Side-chain requirements of a nanobody directed against zinc finger BED domain-containing protein 5

The site considered here, on zinc finger BED domain-containing protein 5, poses a problem of mixed chemistry. It consists largely of strands, in which aromatic and aliphatic side chains lie among polar and acidic ones. Covering nonpolar surface is generally favorable, but polar groups buried along with it need partners to replace the water they lose. All structures and outcomes below are computed rather than measured.

The target sequence, which may represent a single domain, is: MHQDIPENLKTLPLSDSTVKRRIDEMAVNIEKNLISILQNSSFSMQLDESTLADNNALLMACVHYFDENNTLQEEMLFAIKLITDTRGLSIFNIVKSYFTKNNIPLNNIVACLLMKHHQW

The starting binder, a 116-residue nanobody (VHH), is: QVQLQESGGGLVQAGGSLRLSCAASGNTSGIILMGWYRQAPGKEREFVAGIFELLTKYADSVKGRFTISRDNAKNTVYLQMNSLKPEDTAVYYCAALDSPGPFSYWGQGTQVTVSS

The two are predicted to dock like this:
């Protein structure tokens, strides 16, 4: 007789796939709203690059902008895992590709800071 | 604690210019945002300008006439006020923020009076 999952675990009240889908839908809506803001206003960008133990890189982008209430907002724009070289040319091409895909004018960037660190 | 000290206020004729300064002292390493507010007699305090790195914001009533700038070496923010109008008469307050949320630090204010 093959071993089965304990029966009491089969009664969990929530589907992981349903919860994940709701989270994914919220993330898409948040990103679309942020992209619209960045298309139409100036912002500052901070890029954080990490080299992981497998020599892959994680590139995270955060933006700062003033909202309609004159409040400074900070939001994450993207996080992209890279298999390739993490040198500055590769980072520039990734950022340019993201902005081109989303119709965000590069001229709206008033400042850009690149941060590098290692994580294990 | 951070302390903010405004200077450069005074009396000026309409169409004239003034430059306000706000020097930050104390534990300034955490300050991320600086700005200017103003309050005319009998009115609520209103936003004038803010600066985060090179990112700037202006109230519509001052856009094109006022310029905010920052000298990080001196921990000082400036407000260049050109083409001044009697409506610009107010006490101008410097403000600073060191974390997400409302402005945490305020100066004592400096009077600007624009005569016609």
């Amino acid at each position: 007789m093959h071993q089965d999952i304990p029966e009491n675990l089969k009664t969990l009240p929530l589907s992981d796939s349903t919860v994940k889908r709701r989270i994914d839908e919220m993330a898409v809506n948040i990103e679309k709203n942020l992209i619209s803001i960045l298309q139409n206003s100036s912002f500052s960008m901070q890029l954080d690059e990490s080299t992981l133990a497998d020599n892959n890189a994680l590139l995270m982008a955060c933006v700062h902008y003033f909202d309609e209430n004159n409040t400074l907002q900070e939001e994450m724009l993207f996080a992209i895992k890279l298999i390739t070289d993490t040198r500055g040319l590769s980072i520039f091409n990734i950022v340019k590709s993201y902005f081109t895909k989303n119709n965000i004018p590069l001229n709206n960037i008033v400042a850009c800071l690149l941060m590098k660190h290692h994580q294990w | 604690q951070v302390q903010l000290q405004e200077s450069g206020g005074g009396l000026v004729q309409a169409g004239g210019s003034l430059r306000l300064s706000c020097a930050a002292s104390g534990n300034t390493s955490g300050i991320i945002l600086m700005g200017w507010y103003r309050q005319a007699p009998g009115k609520e305090r209103e936003f004038v300008a803010g600066i985060f790195e090179l990112l700037t914001k202006y109230a519509d009533s001052v856009k094109g006439r006022f310029t905010i700038s920052r000298d990080n070496a001196k921990n000082t923010v400036y407000l260049q006020m050109n083409s001044l109008k009697p409506e610009d008469t107010a006490v101008y307050y410097c403000a600073a923020l060191d974390s997400p949320g409302p402005f945490s630090y305020w100066g004592q204010g400096t009077q600007v009076t624009v005569s016609s």

Residues are numbered sequentially along each chain, without an antibody numbering scheme. Every edit is made in the binder, and each trial is compared with the parent sequence, the best design up to that point. The first parent has no reliably modelled position on the target.

1. Relative to the parent sequence, valine in place of Glu53, arginine in place of Leu54 and valine in place of Leu55 are together predicted to weaken the association. Neither version of this CDR2 loop docks convincingly, so contacts cannot explain the difference. The starting sequence remains the parent.

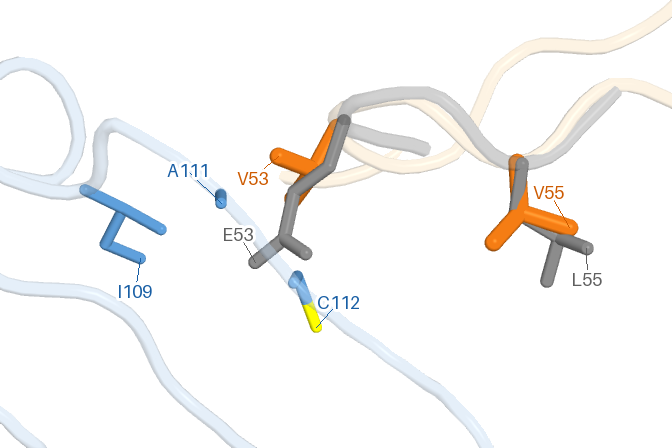
Valines at binder positions 53 and 55 near target Ile109, Ala111 and Cys112, with the old binder laid onto the new pose, old side chains gray, new ones orange and target residues blue. Only one of the repeated predictions is pictured each time, with dashes for its possible hydrogen bonds; the text goes by what most predictions agree on, which may be fewer bonds.

2. With valine in place of Leu33, in CDR1, predicted binding is far better than that of the parent sequence. A defined complex emerges, in which Val33 lies against target Phe66 and Leu72. The shorter side chain plausibly lets the loop settle onto this hydrophobic pair. The edit is carried forward.

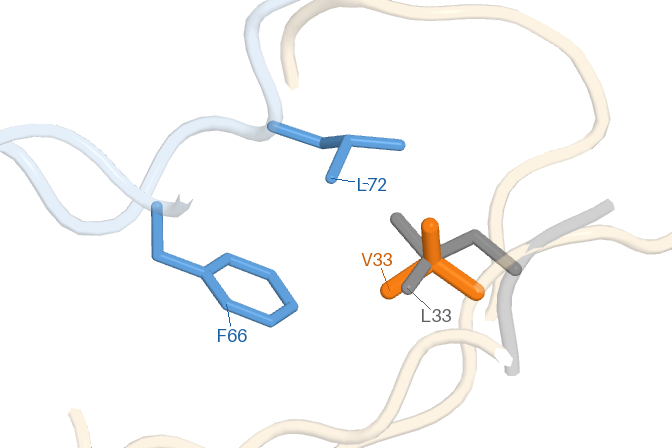
Valine in place of Leu33, with target Phe66 and Leu72.

3. The binder with alanine in place of Leu54 is expected to bind less avidly than the parent sequence. Leu54 rests on target Ala111, whereas alanine only grazes target Gln119 in a shifted pose. A methyl group is probably too short to maintain the nonpolar contact. Leucine is retained.

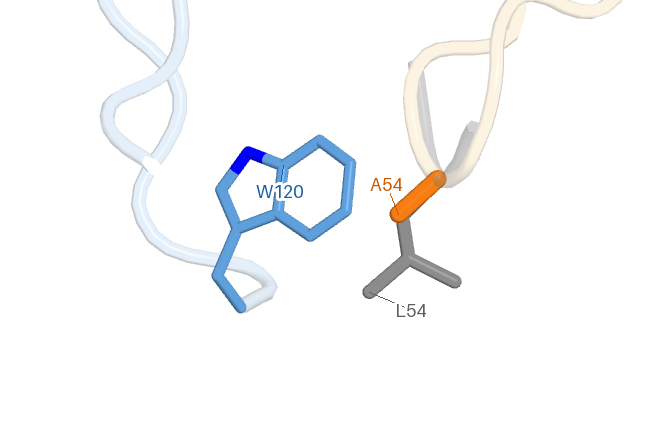
Alanine in place of Leu54, with target Trp120 and the old binder laid onto the new pose.

4. With threonine in place of Leu54, arginine in place of Lys57 and glycine in place of Pro100, the modelled association seems to deteriorate. In the parent, Lys57 lies along target Phe66 and hydrogen-bonds to Asn70 and the Asp67 backbone. The variant docks differently: Arg57 forms salt bridges with target Asp48 and Glu74 and hydrogen bonds with Gln46 and His64. Thr54 trades target Ala111 for a hydrogen bond to Gln119, and Gly100 loses proline's faint contact with target Leu72. New polar contacts thus do not guarantee improvement, and the set is discarded.

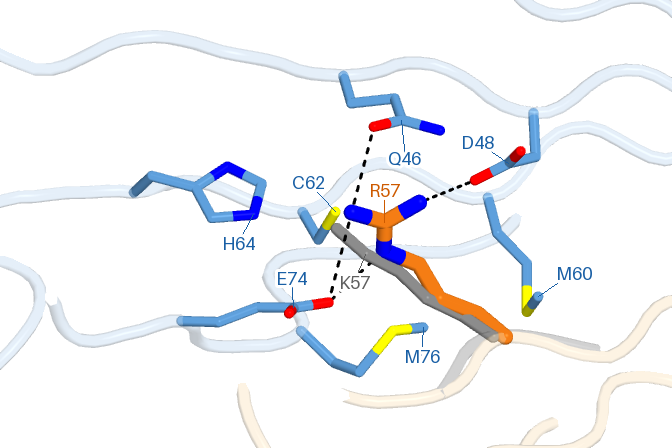
Arginine in place of Lys57, with target Gln46, Asp48, His64 and Glu74 and the old binder laid onto the new pose.

5. Against the parent sequence, histidine in place of Phe52, serine in place of Leu97 and lysine in place of Ser99 are predicted to make a much better binder. His52 keeps phenylalanine's contacts with target His64 and Leu72 but leaves Phe66. Positions 97 and 99, in CDR3, make no lasting contact before or after. Elsewhere, binder Ile32 now meets target Leu72, and binder Pro100 meets target Gln73 and Glu74. The loops may be seating more closely, although no single edit can be credited. All three are carried forward.

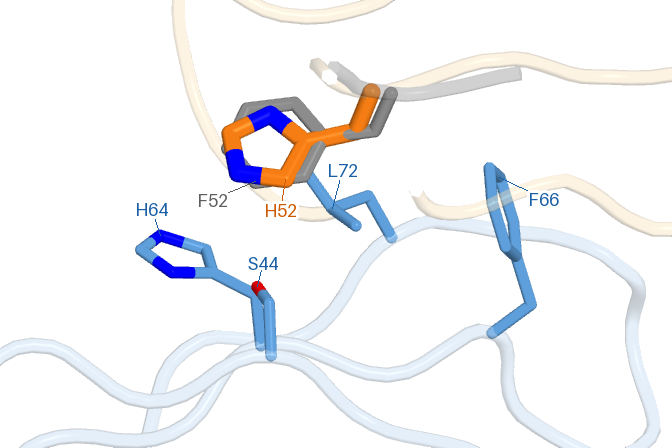
Histidine in place of Phe52, with target Ser44, His64, Phe66 and Leu72.

6. Relative to the parent sequence, valine in place of Thr56 leaves the predicted association essentially unaltered. These similarly shaped CDR2 residues both merely brush target Phe66, which suggests that the threonine hydroxyl contributes little. The parent is kept.

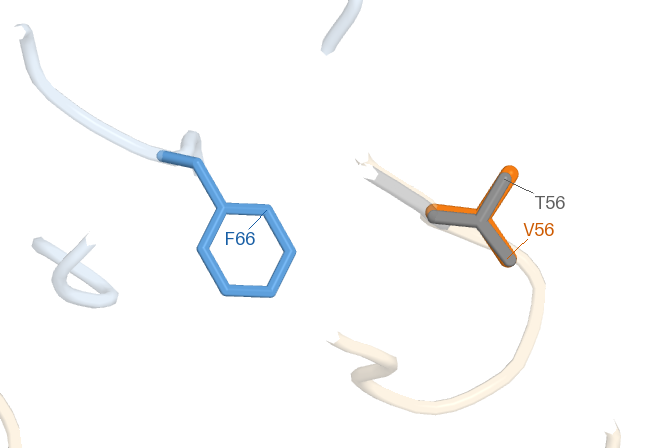
Valine in place of Thr56, with target Phe66.

7. With isoleucine in place of Val33, computed binding is worse than that of the parent sequence. Both residues contact target Phe66 and Leu72, so the partners alone do not explain the loss. Since leucine also fares worse than valine, the space probably accommodates an extra carbon poorly. Valine stays.

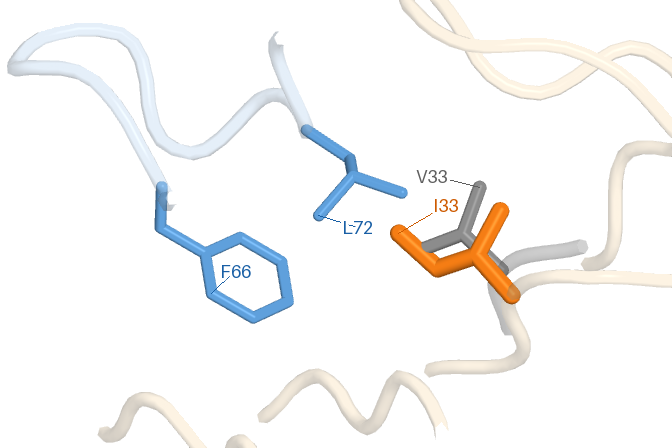
Isoleucine in place of Val33, with target Phe66 and Leu72.

8. The binder with methionine in place of Lys57 is predicted to bind far less avidly than the parent sequence. No dependable pose remains. Methionine could mimic the aliphatic stem that lysine lays on target Phe66, but it has no amino group to donate hydrogen bonds to target Asn70 and the Asp67 backbone. Those bonds appear to anchor the complex, and lysine is retained.

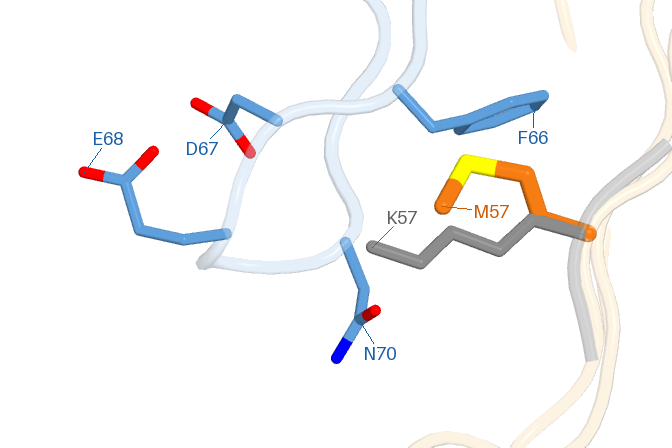
Methionine in place of Lys57, laid onto the earlier design's pose beside target Phe66, Asp67, Glu68 and Asn70.

9. With isoleucine in place of Val33, tyrosine in place of Ile51 and asparagine in place of Gly101, the predicted association deteriorates sharply. Position 33 keeps its partners, and position 51 still only skims target Phe66. Asn101 touches target Thr71 but lacks the backbone-to-backbone hydrogen bond that glycine makes with target Leu72. Binder Ile32 and Pro100 also lose their contacts. Isoleucine alone is already unfavorable, and disturbance of CDR3 may add to the cost. None of these edits is kept.

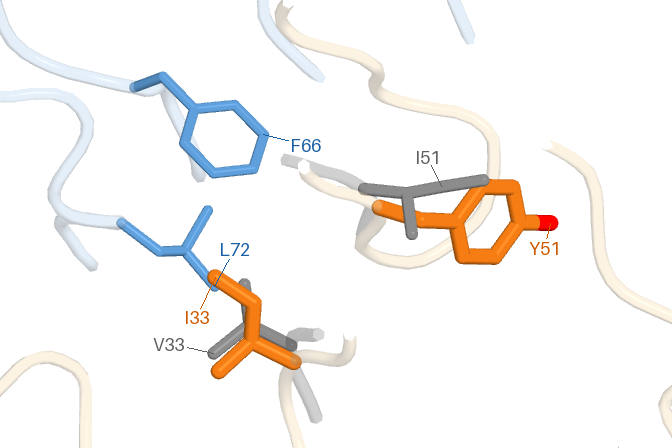
Isoleucine in place of Val33 and tyrosine in place of Ile51, with target Phe66 and Leu72.

10. Against the parent sequence, methionine in place of Leu55 is predicted to give a poorer binder. Either side chain nestles among target Ser42, Phe43, Tyr65, Phe66 and Val110, and binder Leu54 even gains a contact with target Leu113. The contacts offer no clear cause, though branched leucine may fit this largely hydrophobic niche better than flexible methionine. Leucine stays.

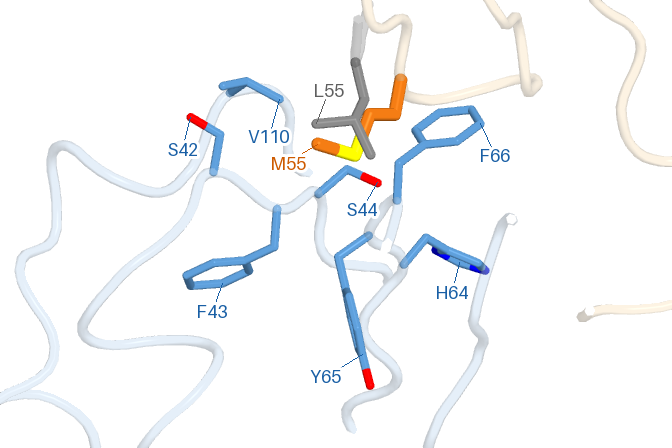
Methionine in place of Leu55, with target Ser42, Phe43, Tyr65, Phe66 and Val110.

11. Relative to the parent sequence, proline in place of Gly50 greatly weakens the modelled association. Glycine, at the start of CDR2, makes only marginal contact with target Phe66, yet the proline variant has no credible docking position. Proline adds bulk, restricts the backbone and removes an amide hydrogen, any of which could disturb the loop. The edit is dropped.

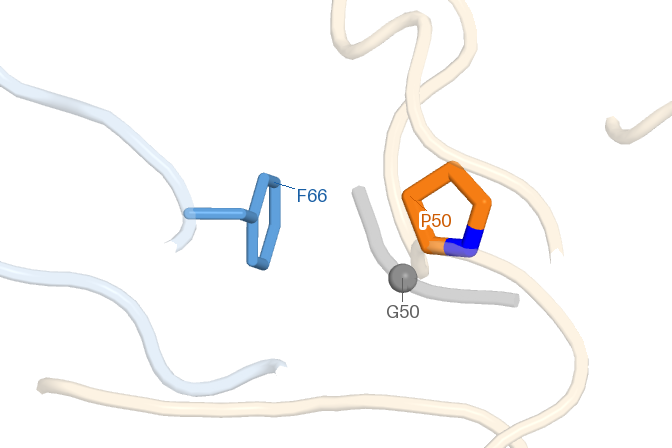
Proline in place of Gly50, laid onto the earlier design's pose beside target Phe66.

12. With aspartate in place of Gly50, arginine in place of Ile51 and isoleucine in place of Leu54, predicted binding is far worse than that of the parent sequence. The parent's light contacts from positions 50 and 51 to target Phe66, and its packing from position 54 to target Ala111, give way to an unresolved pose. Charges near the aromatic ring may be costly, but the three effects cannot be separated. The parent stands.

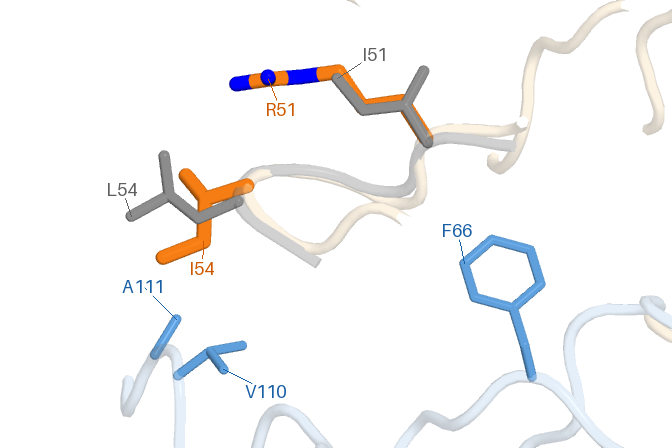
Isoleucine in place of Leu54 and arginine in place of Ile51, laid onto the earlier design's pose beside target Phe66, Val110 and Ala111.

13. The binder with lysine in place of Leu54, histidine in place of Pro100 and glutamine in place of Gly101 is expected to bind much less avidly than the parent sequence. Lys54 still reaches target Ala111, but both CDR3 positions disengage, giving up the packing on target Gln73 and Glu74 and the backbone hydrogen bond to Leu72. Binder Ile32 also leaves target Leu72. Proline and glycine may shape the loop for this strand, although the lysine could share the blame. The set is discarded.

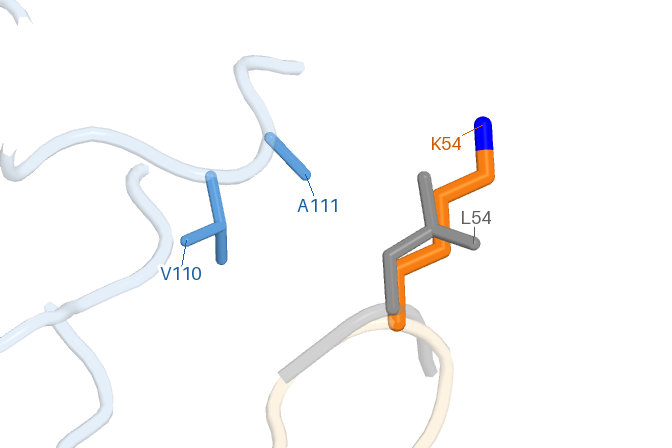
Lysine in place of Leu54, with target Val110 and Ala111.

14. With isoleucine in place of Gly50, the computed association seems to deteriorate. Isoleucine presses on target Phe66, which glycine scarcely reaches, and binder His52 also gains that contact, but binder Val33 loses it. The added bulk apparently displaces a useful interaction. Taken with the proline result, this suggests little room for a side chain, and glycine is retained.

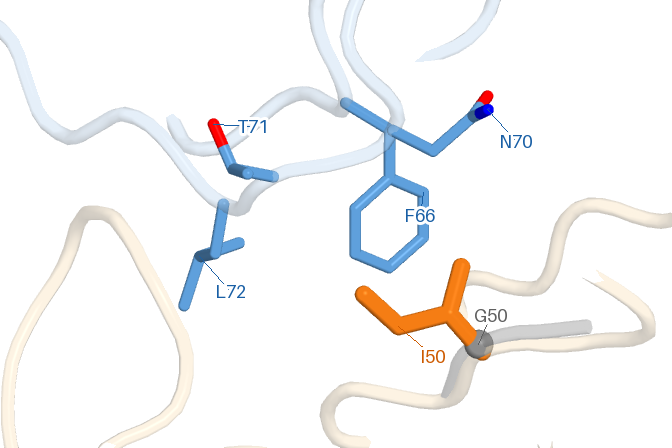
Isoleucine in place of Gly50, with target Phe66, Asn70, Thr71 and Leu72.

15. Against the parent sequence, serine in place of His52 is predicted to leave a poorer binder. Serine keeps the contact with target Leu72 but not that with His64. Binder Leu54 and Leu55 now touch target Ser44, and Leu55 exchanges target Ser42 for His64. This rearrangement seems not to compensate for a ring that spans His64 and Leu72, and histidine stays.

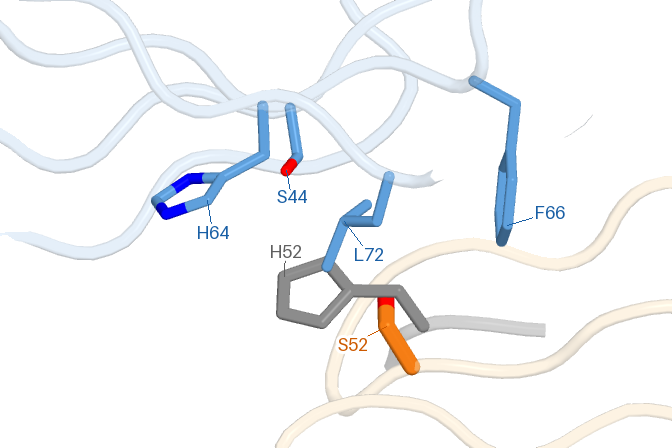
Serine in place of His52, with target Ser44, His64, Phe66 and Leu72.

16. Relative to the parent sequence, arginine in place of Pro100 is predicted to weaken the association. Proline sits against target Gln73 and Glu74, whereas arginine finds no stable partner, despite the nearby acid. A new contact between binder Leu55 and target His64 does not offset the change. A compact, rigid ring seems more useful here than a complementary charge, and the edit is dropped.

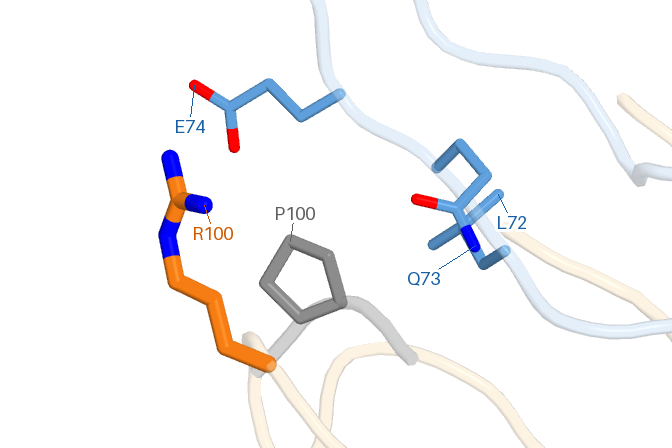
Arginine in place of Pro100, with target Leu72, Gln73 and Glu74.

17. With tyrosine in place of Lys57, modelled binding is far worse than that of the parent sequence. In a shifted pose, tyrosine lies against target Phe66 and Asn70 but makes neither of lysine's hydrogen bonds. As with methionine, nonpolar surface appears unable to replace a well-placed amino group. Lysine is kept.

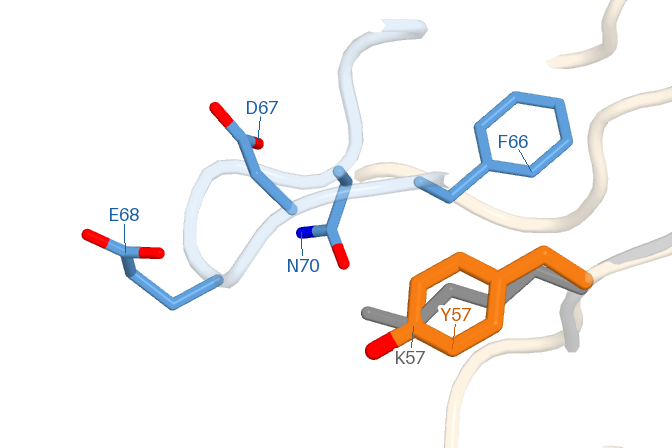
Tyrosine in place of Lys57, with target Phe66, Asp67, Glu68 and Asn70.

18. The binder with phenylalanine in place of His52, glutamate in place of Leu54 and leucine in place of Ser97 is expected to bind far less avidly than the parent sequence. Phe52 adds target Phe66 to its contacts with His64 and Leu72, Glu54 stays on target Ala111, and position 97 remains out of contact. The pose shifts, parting binder Ile32 from target Leu72 and binder Pro100 from target Gln73. Two edits reverse changes from trial 5, but the third brings a charge against nonpolar surface, so the cause remains ambiguous. The parent stands.

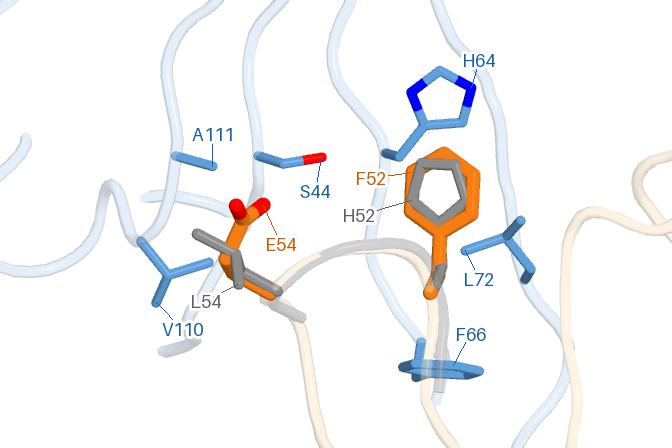
Phenylalanine in place of His52 and glutamate in place of Leu54, with target His64, Phe66, Leu72, Val110 and Ala111.

The best design overall is that of trial 5, which differs from the start at Val33, His52, Ser97 and Lys99. It is predicted to bind far better than the starting nanobody, although its modelled interface is only moderately certain.

Its sequence is: QVQLQESGGGLVQAGGSLRLSCAASGNTSGIIVMGWYRQAPGKEREFVAGIHELLTKYADSVKGRFTISRDNAKNTVYLQMNSLKPEDTAVYYCAASDKPGPFSYWGQGTQVTVSS

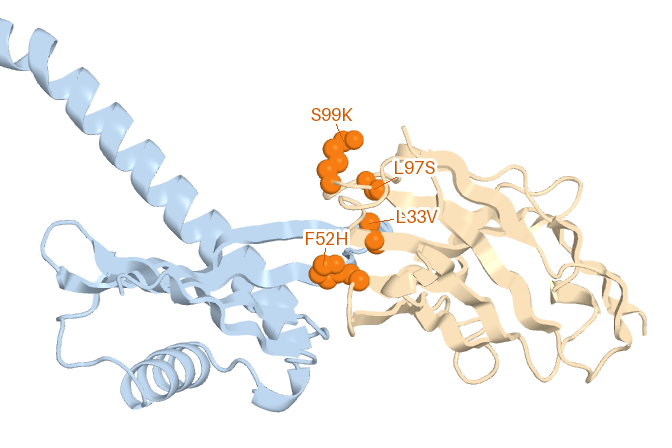
The whole final complex, with the target pale blue, the binder pale orange and the side chains that differ from the start as orange spheres.

The predictions favor a binder that covers target Phe66 and Leu72 with closely fitted side chains. Valine suits binder position 33, supported by Ile32 against target Leu72, while glycine at position 50 appears to leave the necessary room. Position 52 favors a ring spanning target His64 and Leu72, with histidine preferred to serine and its advantage over phenylalanine never isolated. Leucine is favored at position 54, against target Ala111, and at position 55, in the niche around target Phe43, Tyr65 and Val110.

At the polar margin, the predictions favor lysine at binder position 57, bonded to target Asn70 and the Asp67 backbone, with framework Phe47 also resting on Asn70. In CDR3 they favor Pro100 against target Gln73 and Glu74, and a backbone hydrogen bond from Gly101 to target Leu72, although that glycine is replaced only alongside other edits. They disfavor added bulk at positions 33 and 50, truncation at 52 and 54, methionine at 55, loss of the amino group at 57 and arginine at 100. On this target, preserving the fit of these contacts appears to matter more than adding new ones.